Mutating a minibinder against the phage T1 DNA N-6-adenine-methyltransferase

The target is the DNA N-6-adenine-methyltransferase of Escherichia phage T1: MKDFNDIETIDFAETGCSFTREAIASGGYYQALKTPTCKEISGRRYKGTNTPDAVRDLWSTPREVIAYLEGRYGKYDLDAAASEENKVCEKFYSQETNCLKRWWGKNKHVWLNPPYSRPDIFVKKAIEQMEHNNQIDMLLPADNSTAWFTEARQNAAEIIWIEADLTEDIDGNEYARSGRLAFISGETGKAVDGNNKGSVIFIMRELKEGEVQQTHYIPITSICPSVKNKRAKVRKVD

The starting minibinder is: MDEEEKLEAVKYMLKKAKELAEDLEKEFEKATGGKASKEQKKEFQELLVKAAADFFKDQYDHHLK

Structure prediction before any mutation:
């Protein structure tokens, strides 16, 4: 028998499989072992945006979104995917603690703005954690043709589409403010101007007896009032 | 955390430890093609028990200590 304690990596070379002792012991890294390689991500996820997924994964939610949702549904008990710097409430899970391997509580209100490189695994985790009478408010891209979007939608009590704000002045001139959220860059600490994706918020909880799923289309200026202070672009009615 | 929530948390952690063990068994069977030697199976079982126990202890210490 080999001395198991002397091996940092358990190598099943005859089988083509190897695991680090840390990855096995953490359990949460089991899901990370299934994460696509950089090559797989580049080959399958090349389209859509100029911003790499790894850089986008560092973006933080505007505080006005949090204030809006807390006003609507109550204070958050847990931020499931945060850092000390960007957490929205006292209790949070970081990349190191890894929400995918953790208990999120019972009867809790949870915020989740996950890494967008693998939204599918976070959607599945949120659905699992709904079984403990939690509400998980998930902020995801408006990529509605993906399997993970369908899975999130099928398990949400409410769906909030963040849409553009359209206004008209007394002269009949139309103004538009983009419905795309201005996320906070982890690289610069400032609002990102280059977000080219819409956002959807899934209110992930079990439906109450007699309740039906609700879909809302809410202008960005209702969620983030400070957007009203920014110059709107004039557009002509066609 | 009240005692009912603690019990539910412990049940969840045991469920996840069991799922970890099952997933590791699947990966071992896949990697060996079902042809692992007695010695390979013994080494894997020791790894499996340690991994599940360490996972449970990490969860327990993180949430309940």
């Amino acid at each position: 028998m080999k001395d198991f304690n002397d091996i940092e990596t358990i190598d099943f070379a005859e089988t083509g499989c190897s695991f680090t002792r840390e990855a096995i012991a953490s359990g949460g890294y089991y899901q990370a072992l299934k994460t696509p390689t950089c090559k797989e991500i580049s080959g399958r996820r090349y389209k859509g945006t100029n911003t790499p997924d790894a850089v986008r994964d560092l973006w933080s939610t505007p505080r006005e979104v949090i204030a809006y949702l807390e006003g609507r549904y109550g204070k958050y008990d847990l931020d499931a995917a945060a850092s000390e710097e960007n957490k929205v409430c006292e209790k949070f899970y970081s990349q190191e603690t890894n929400c995918l391997k953790r208990w999120w509580g019972k009867n809790k209100h949870v915020w989740l703005n996950p890494p967008y490189s693998r939204p599918d695994i976070f959607v599945k985790k949120a659905i699992e954690q709904m079984e403990h009478n939690n509400q998980i408010d998930m902020l995801l891209p408006a990529d509605n043709s993906t399997a993970w979007f369908t899975e999130a939608r099928q398990n949400a009590a409410e769906i909030i589409w963040i849409e553009a704000d359209l206004t008209e002045d007394i002269d009949g001139n139309e103004y538009a403010r983009s419905g795309r959220l201005a996320f906070i860059s982890g690289e610069t600490g400032k609002a990102v101007d280059g977000n080219n994706k819409g956002s959807v918020i899934f209110i992930m909880r079990e439906l109450k007896e007699g309740e039906v799923q609700q879909t809302h289309y809410i202008p960005i200026t209702s969620i983030c009032p400070s957007v009203k202070n920014k110059r709107a672009k004039v557009r002509k009615v066609d | 955390m009240d005692e009912e929530e603690k019990l539910e948390a412990v049940k969840y952690m045991l469920k996840k430890a069991k799922e970890l063990a099952e997933d590791l068994e699947k990966e071992f069977e896949k990697a060996t093609g079902g042809k692992a030697s007695k010695e390979q199976k013994k080494e894997f079982q020791e790894l499996l028990v340690k991994a599940a126990a360490d996972f449970f202890k990490d969860q327990y210490d993180h949430h309940l200590k």

All structures and binding outcomes here are computed, not measured.

Modeling suggests that, upon mutating glutamate 4 to tryptophan and histidine 62 to isoleucine, the binder loses a great deal of affinity. In the starting design, Glu4 on the first helix forms a salt bridge with target Lys106, while His62 on the second rests against target Tyr93, Thr97 and Arg102. The mutant cannot be placed reliably, so either the lost charge or the lost ring could be responsible. The start remains the parent sequence, the best so far and the basis for the next design.

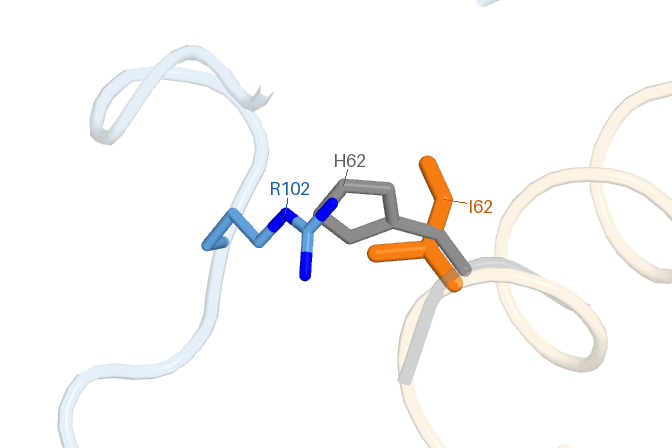
Histidine 62 to isoleucine near target Arg102, with the old binder overlaid on the new pose, the old side chain gray, the new one orange and the target blue. Throughout, dashed lines are the polar contacts of just the one model drawn; the text counts only contacts that most of the models share.

Changing alanine 9 to valine and tyrosine 12 to phenylalanine is worth a look, because it is predicted to impair binding. Both original residues lie against target Trp103, and Tyr12 also hydrogen bonds to target Lys125, Glu128 and Gln129. Phenylalanine lacks the hydroxyl for those bonds, and valine is a poorer helix former than alanine, but the model offers no dependable structure to test either idea.

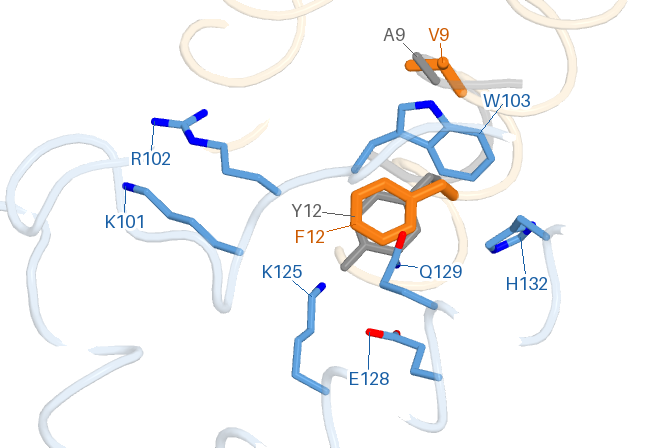
Tyrosine 12 to phenylalanine and alanine 9 to valine, near target Trp103, Lys125, Glu128 and Gln129.

With tyrosine 12 to leucine and alanine 51 to tyrosine, the binder is expected to rank far below the parent sequence. Leucine gives up both the hydroxyl and the ring that lay against target Arg102 and Trp103, while the new tyrosine adds bulk where the binder had no consistent contact. The binding mode is uncertain, and either change may contribute.

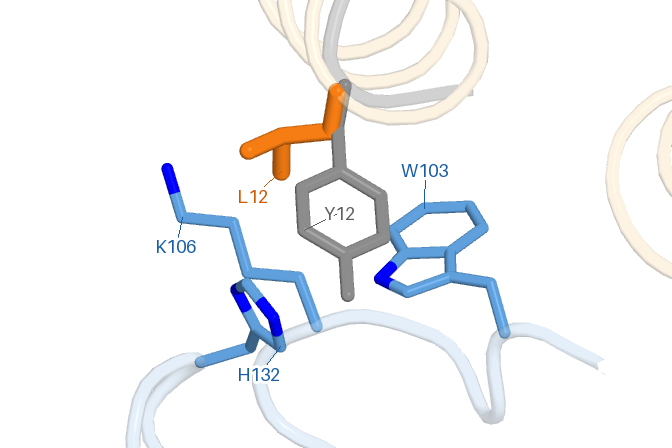
Tyrosine 12 to leucine in overlay, with target Trp103, Lys106 and His132.

Modeling suggests that mutating tyrosine 12 to phenylalanine, lysine 16 to methionine and leucine 47 to methionine costs much of the affinity. Binder Lys16 pairs with target Glu128, and Leu47 touches target Ile24. No convincing complex emerges, though stripping Glu128 of its hydroxyl partner and its countercharge together is plausibly expensive.

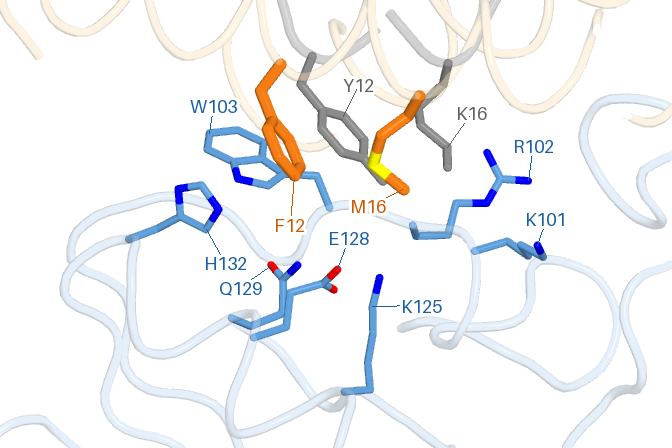
Tyrosine 12 to phenylalanine and lysine 16 to methionine, near target Trp103, Lys125 and Glu128.

The pairing of glutamate 4 to aspartate with alanine 9 to leucine deserves attention, because it improves predicted binding. The shorter Asp4 only grazes target Lys106, so the gain more plausibly comes from Leu9, which can cover more of the target's Trp103 ring than alanine can. The binder also shifts, and its Tyr12 loses the hydrogen bond to target Gln129. This design becomes the parent sequence.

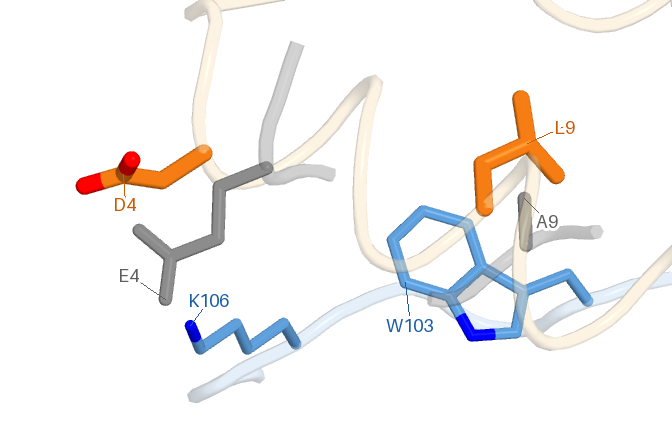
Alanine 9 to leucine and glutamate 4 to aspartate, with target Trp103 and Lys106.

With aspartate 4 to glutamate, lysine 35 to asparagine and histidine 62 to phenylalanine, the binder is predicted to rank above the parent sequence. Glu4 recovers its salt bridge to target Lys106 in a shifted pose, and Phe62 takes over the histidine's contacts with target Tyr93, Thr97 and Arg102. Position 35, in the binder's loop, has no lasting contact either way. The credit cannot be divided, and all three mutations carry forward.

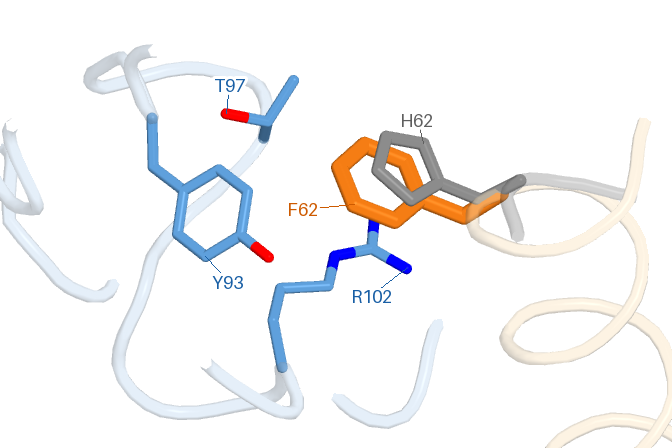
Histidine 62 to phenylalanine in overlay, with target Tyr93, Thr97 and Arg102.

Modeling suggests that, upon mutating glutamine 45 to aspartate and histidine 63 to tyrosine, the binder keeps about the same affinity. Tyr63 preserves the hydrogen bond to the backbone of target Trp103 and adds contact with target Arg102, while Asp45 stays outside the interface. Other contacts come and go as the binder adjusts, and neither mutation is kept.

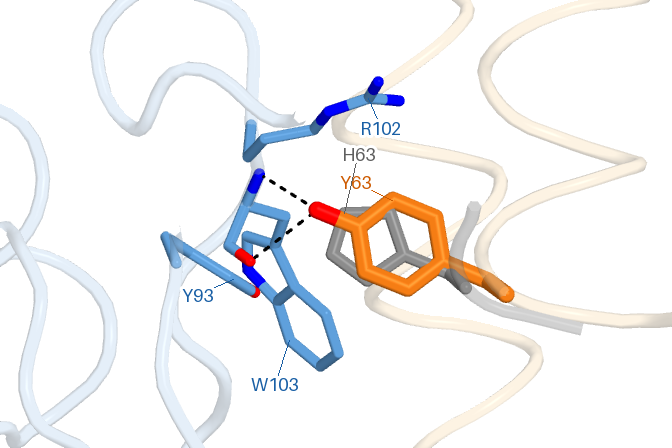
Histidine 63 to tyrosine in overlay, with target Tyr93, Arg102 and Trp103.

The combination of aspartate 2 to threonine, glutamate 25 to arginine and phenylalanine 62 to histidine merits a look, because it weakens modeled binding. Binder positions 2 and 25 do not engage the target, and His62 keeps the same neighbors, so the local contacts do not explain the loss. The binder does move, bringing its Lys16 near the like charge of target Lys125.

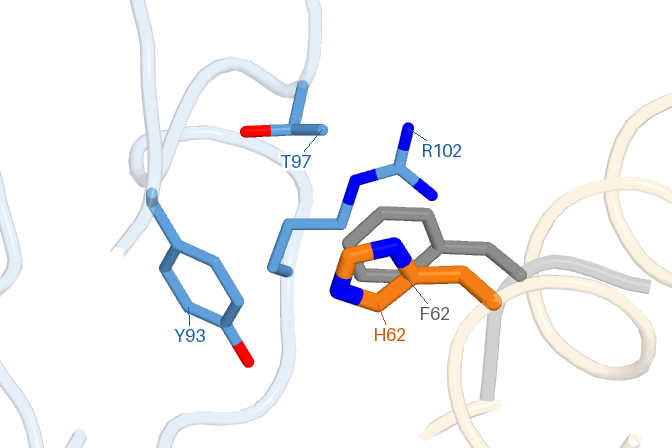
Phenylalanine 62 to histidine, with target Tyr93, Thr97 and Arg102.

With tyrosine 12 to phenylalanine, aspartate 23 to glutamate and histidine 63 to tyrosine, the binder is expected to rank alongside the parent sequence, which stays in place. Binder Phe12 still lies against target Arg102 and Trp103 but loses the tyrosine's hydrogen bonds. Tyr63 keeps the histidine's contacts, and Glu23 makes no steady ones. The hydroxyl at position 12 thus seems dispensable here, perhaps offset by a new salt bridge from binder Lys16 to target Glu14.

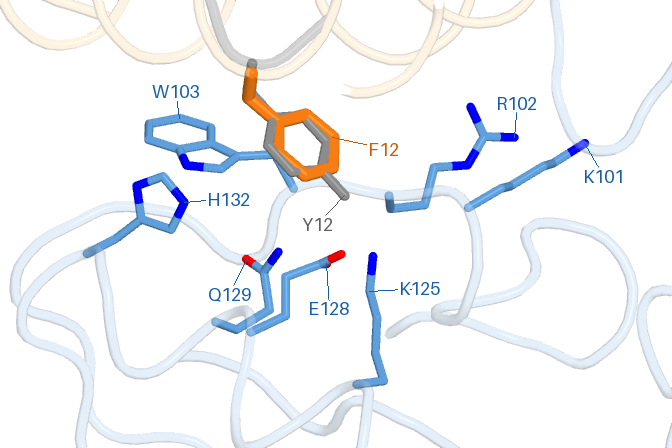
Tyrosine 12 to phenylalanine in overlay, near target Arg102, Trp103, Lys125 and Glu128.

Modeling suggests that, upon mutating glutamate 8 to tryptophan and leucine 9 to lysine, the binder loses affinity sharply and sits differently. Trp8 still reaches target Trp103, but without the glutamate's salt bridge to target Lys106 or hydrogen bond to target His132. Lys9 no longer holds onto the target. Both polar anchoring and hydrophobic cover appear to suffer.

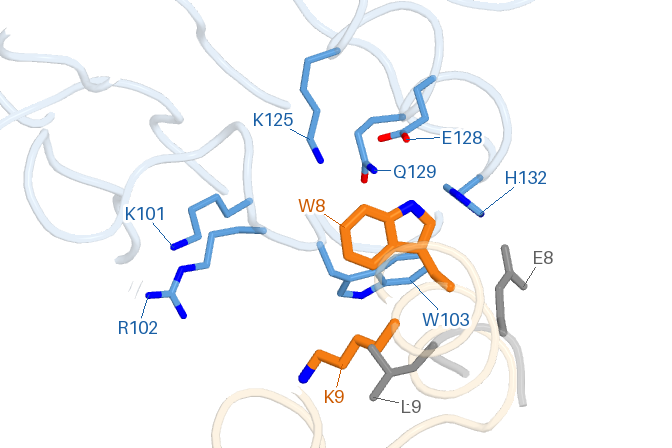
Glutamate 8 to tryptophan and leucine 9 to lysine, near target Arg102, Trp103, Glu128 and His132.

Changing leucine 20 to isoleucine and aspartate 58 to threonine is worth examining, because it lowers predicted affinity. Ile20 picks up contact with target Cys17, but Thr58 offers target Arg102 only a hydrogen bond where aspartate made a salt bridge. The bridge from binder Lys15 to target Glu131 also goes, so lost charge pairing may outweigh the new packing.

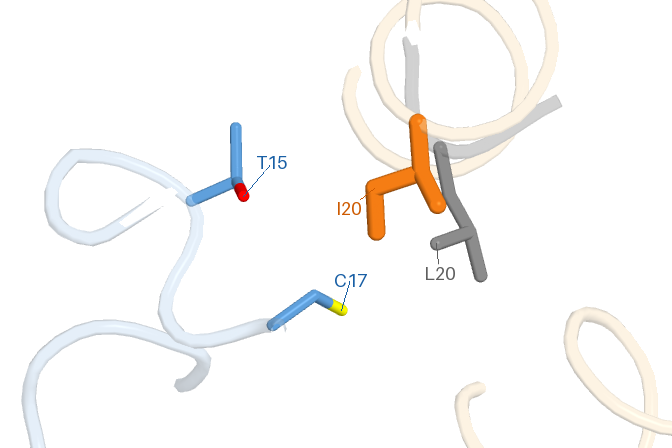
Leucine 20 to isoleucine in overlay, with target Thr15 and Cys17.

With leucine 20 to methionine, glutamate 43 to tyrosine and phenylalanine 62 to tryptophan, the binder is predicted to fall below the parent sequence. Met20 reaches target Ser26 and Gly27, and Tyr43 hydrogen bonds to target Arg21. The larger Trp62 gains a hydrogen bond to target Tyr93 but leaves target Arg102. Binder Glu5 also parts from target Lys108, and Leu24 and Leu47 from target Phe19, suggesting that the new contacts come at the expense of better ones.

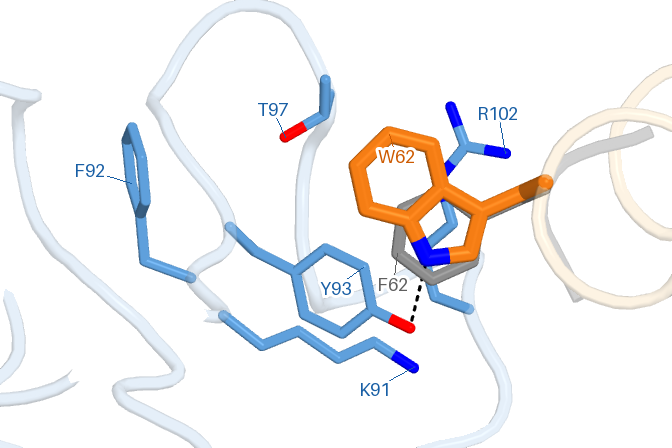
Phenylalanine 62 to tryptophan in overlay, near target Tyr93, Thr97 and Arg102.

Modeling suggests that mutating glutamate 5 to isoleucine and glutamine 59 to tryptophan reduces affinity. The binder gives up Glu5's salt bridge to target Lys108 and Gln59's hydrogen bond to the backbone of target Lys101. It settles in another orientation with Trp59 against target Trp103, apparently a poor trade for those polar links.

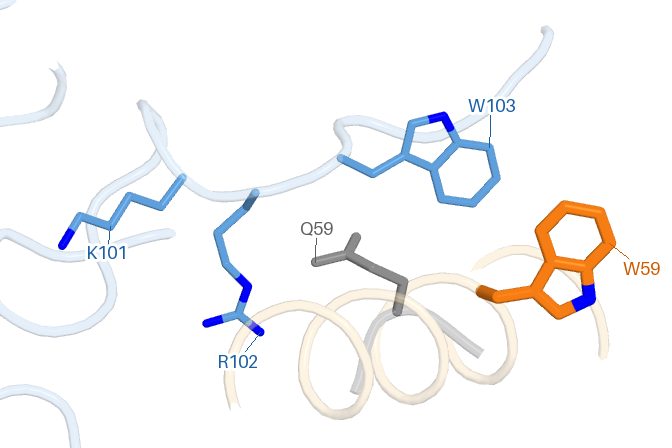
Glutamine 59 to tryptophan, with target Lys101, Arg102 and Trp103.

The set of leucine 9 to valine, lysine 50 to glutamine and phenylalanine 62 to histidine deserves a look, because it severely impairs predicted binding. Val9 still touches target Trp103 and His62 keeps its partners, but the binder reorients, its position 50 leaving target Phe4 and Asn5 for Phe19. Valine may cover the tryptophan less well than leucine, although this design does not isolate it.

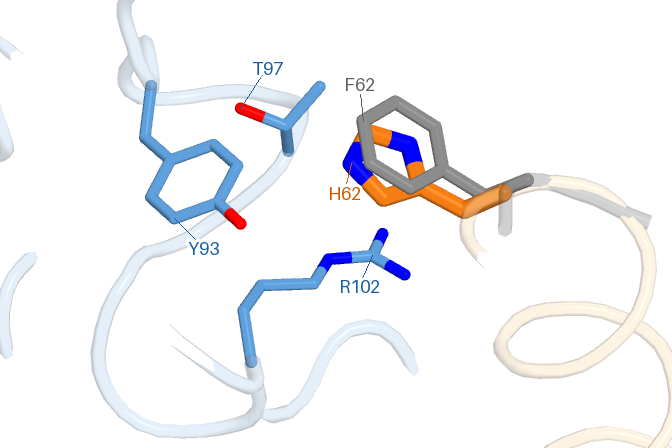
Phenylalanine 62 to histidine in overlay, with target Tyr93, Thr97 and Arg102.

With glutamate 8 to glutamine and alanine 31 to asparagine, the binder is expected to rank far below the parent sequence, and its placement becomes unreliable. Ala31 has no regular contact, whereas Glu8 sits among target Trp103, Lys106 and His132. Glutamine keeps the shape but drops the charge, making the salt bridge to Lys106 the leading suspect, though Asn31 could also weaken the helix.

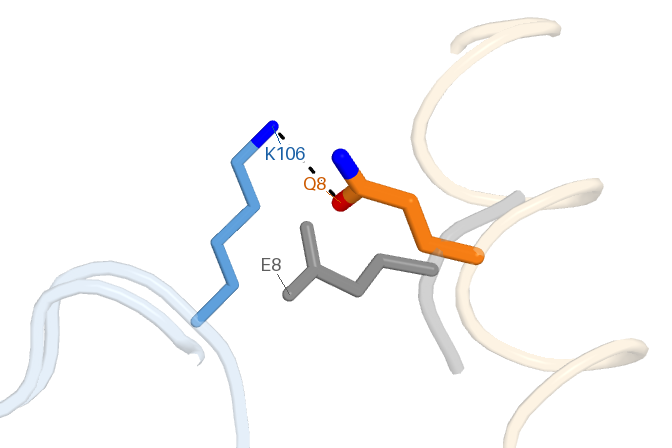
Glutamate 8 to glutamine in overlay, with target Lys106.

Modeling suggests that, upon mutating glutamate 43 to lysine and phenylalanine 62 to histidine, the binder gains a little affinity. Lys43 now touches target Gly27, and His62 occupies the phenylalanine's site. A shift brings binder Leu24 and Glu27 against target Ile24, which may account for the gain. Both mutations enter the parent sequence, so the earlier losses with His62 need not reflect the histidine itself.

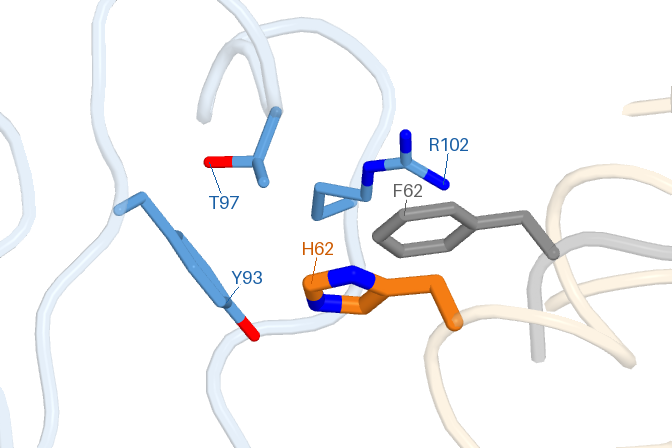
Phenylalanine 62 to histidine, beside target Tyr93, Thr97 and Arg102.

Combining aspartate 2 to threonine, glutamate 4 to aspartate and histidine 63 to tyrosine is worth a look, because it strengthens predicted binding. Tyr63 stays against target Trp103 and adds hydrogen bonds to that residue's backbone and to target Tyr93. Asp4 holds the salt bridge with target Lys106 this time, and Thr2 has no stable contact. The Tyr93 bond is an attractive explanation, since it is absent from the earlier, neutral Tyr63 designs, but remains an inference. All three mutations are kept.

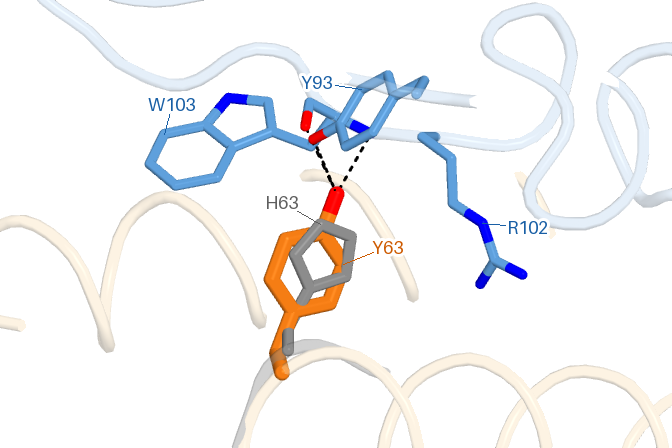
Histidine 63 to tyrosine, with target Tyr93, Arg102 and Trp103.

With tyrosine 12 to isoleucine, alanine 31 to tryptophan and glutamine 40 to phenylalanine, the binder is predicted to rank far below the parent sequence. Isoleucine cannot reproduce Tyr12's aromatic packing or side-chain hydrogen bonds. Ala31 rests on target Ala25 and Gln40 brushes it, so large rings there may crowd the interface. Without a trustworthy pose, these effects cannot be separated.

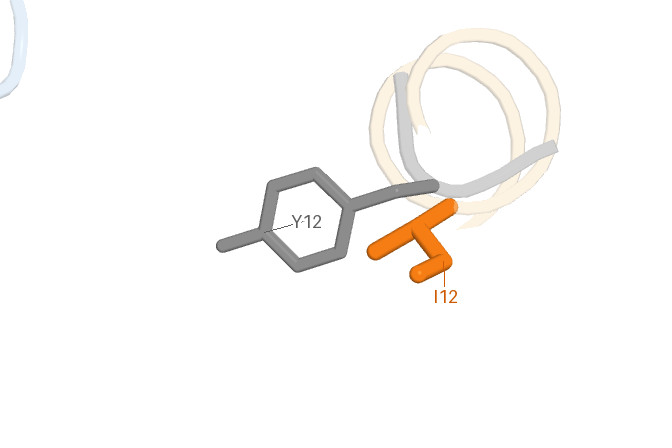
Tyrosine 12 to isoleucine in overlay, with no target residue near enough to draw.

The best design overall is the one that adds Thr2, Asp4 and Tyr63 to the inherited Leu9, Asn35 and Lys43. It has a confidently modeled interface and is predicted to bind far better than the start: MTEDEKLELVKYMLKKAKELAEDLEKEFEKATGGNASKEQKKKFQELLVKAAADFFKDQYDHYLK

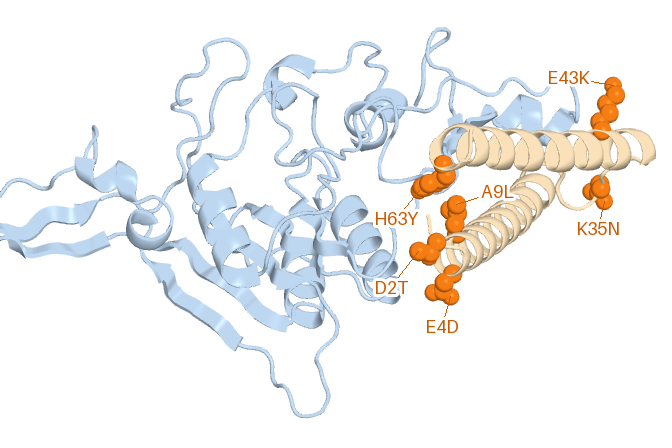
The final complex, with the target pale blue, the binder pale orange and side chains that differ from the start as orange spheres.

The predictions favor a binder that surrounds target Trp103 and answers the charges nearby. On the first helix, that means glutamate at 8, leucine at 9 and an aromatic ring at 12, preferably tyrosine, although phenylalanine passes in one setting. Acids at binder positions 4 and 5 meet target Lys106 and Lys108, while lysine at 15 pairs with target Glu131 and lysine at 16 with target Glu14 and Glu128.

On the second helix, they favor aspartate at 58 and glutamine at 59 facing target Lys101 and Arg102, histidine or phenylalanine at 62, and tyrosine at 63 where it can reach target Tyr93. Binder Leu20, Leu24, Phe28, Phe44 and Leu47 supply a hydrophobic face for target Phe12, Phe19 and Ile24. With the caution that every mutation comes in combination, the predictions argue against removing the charge at 5, 8 or 58, placing valine or lysine at 9, making position 12 aliphatic, or adding tryptophans in and around the interface.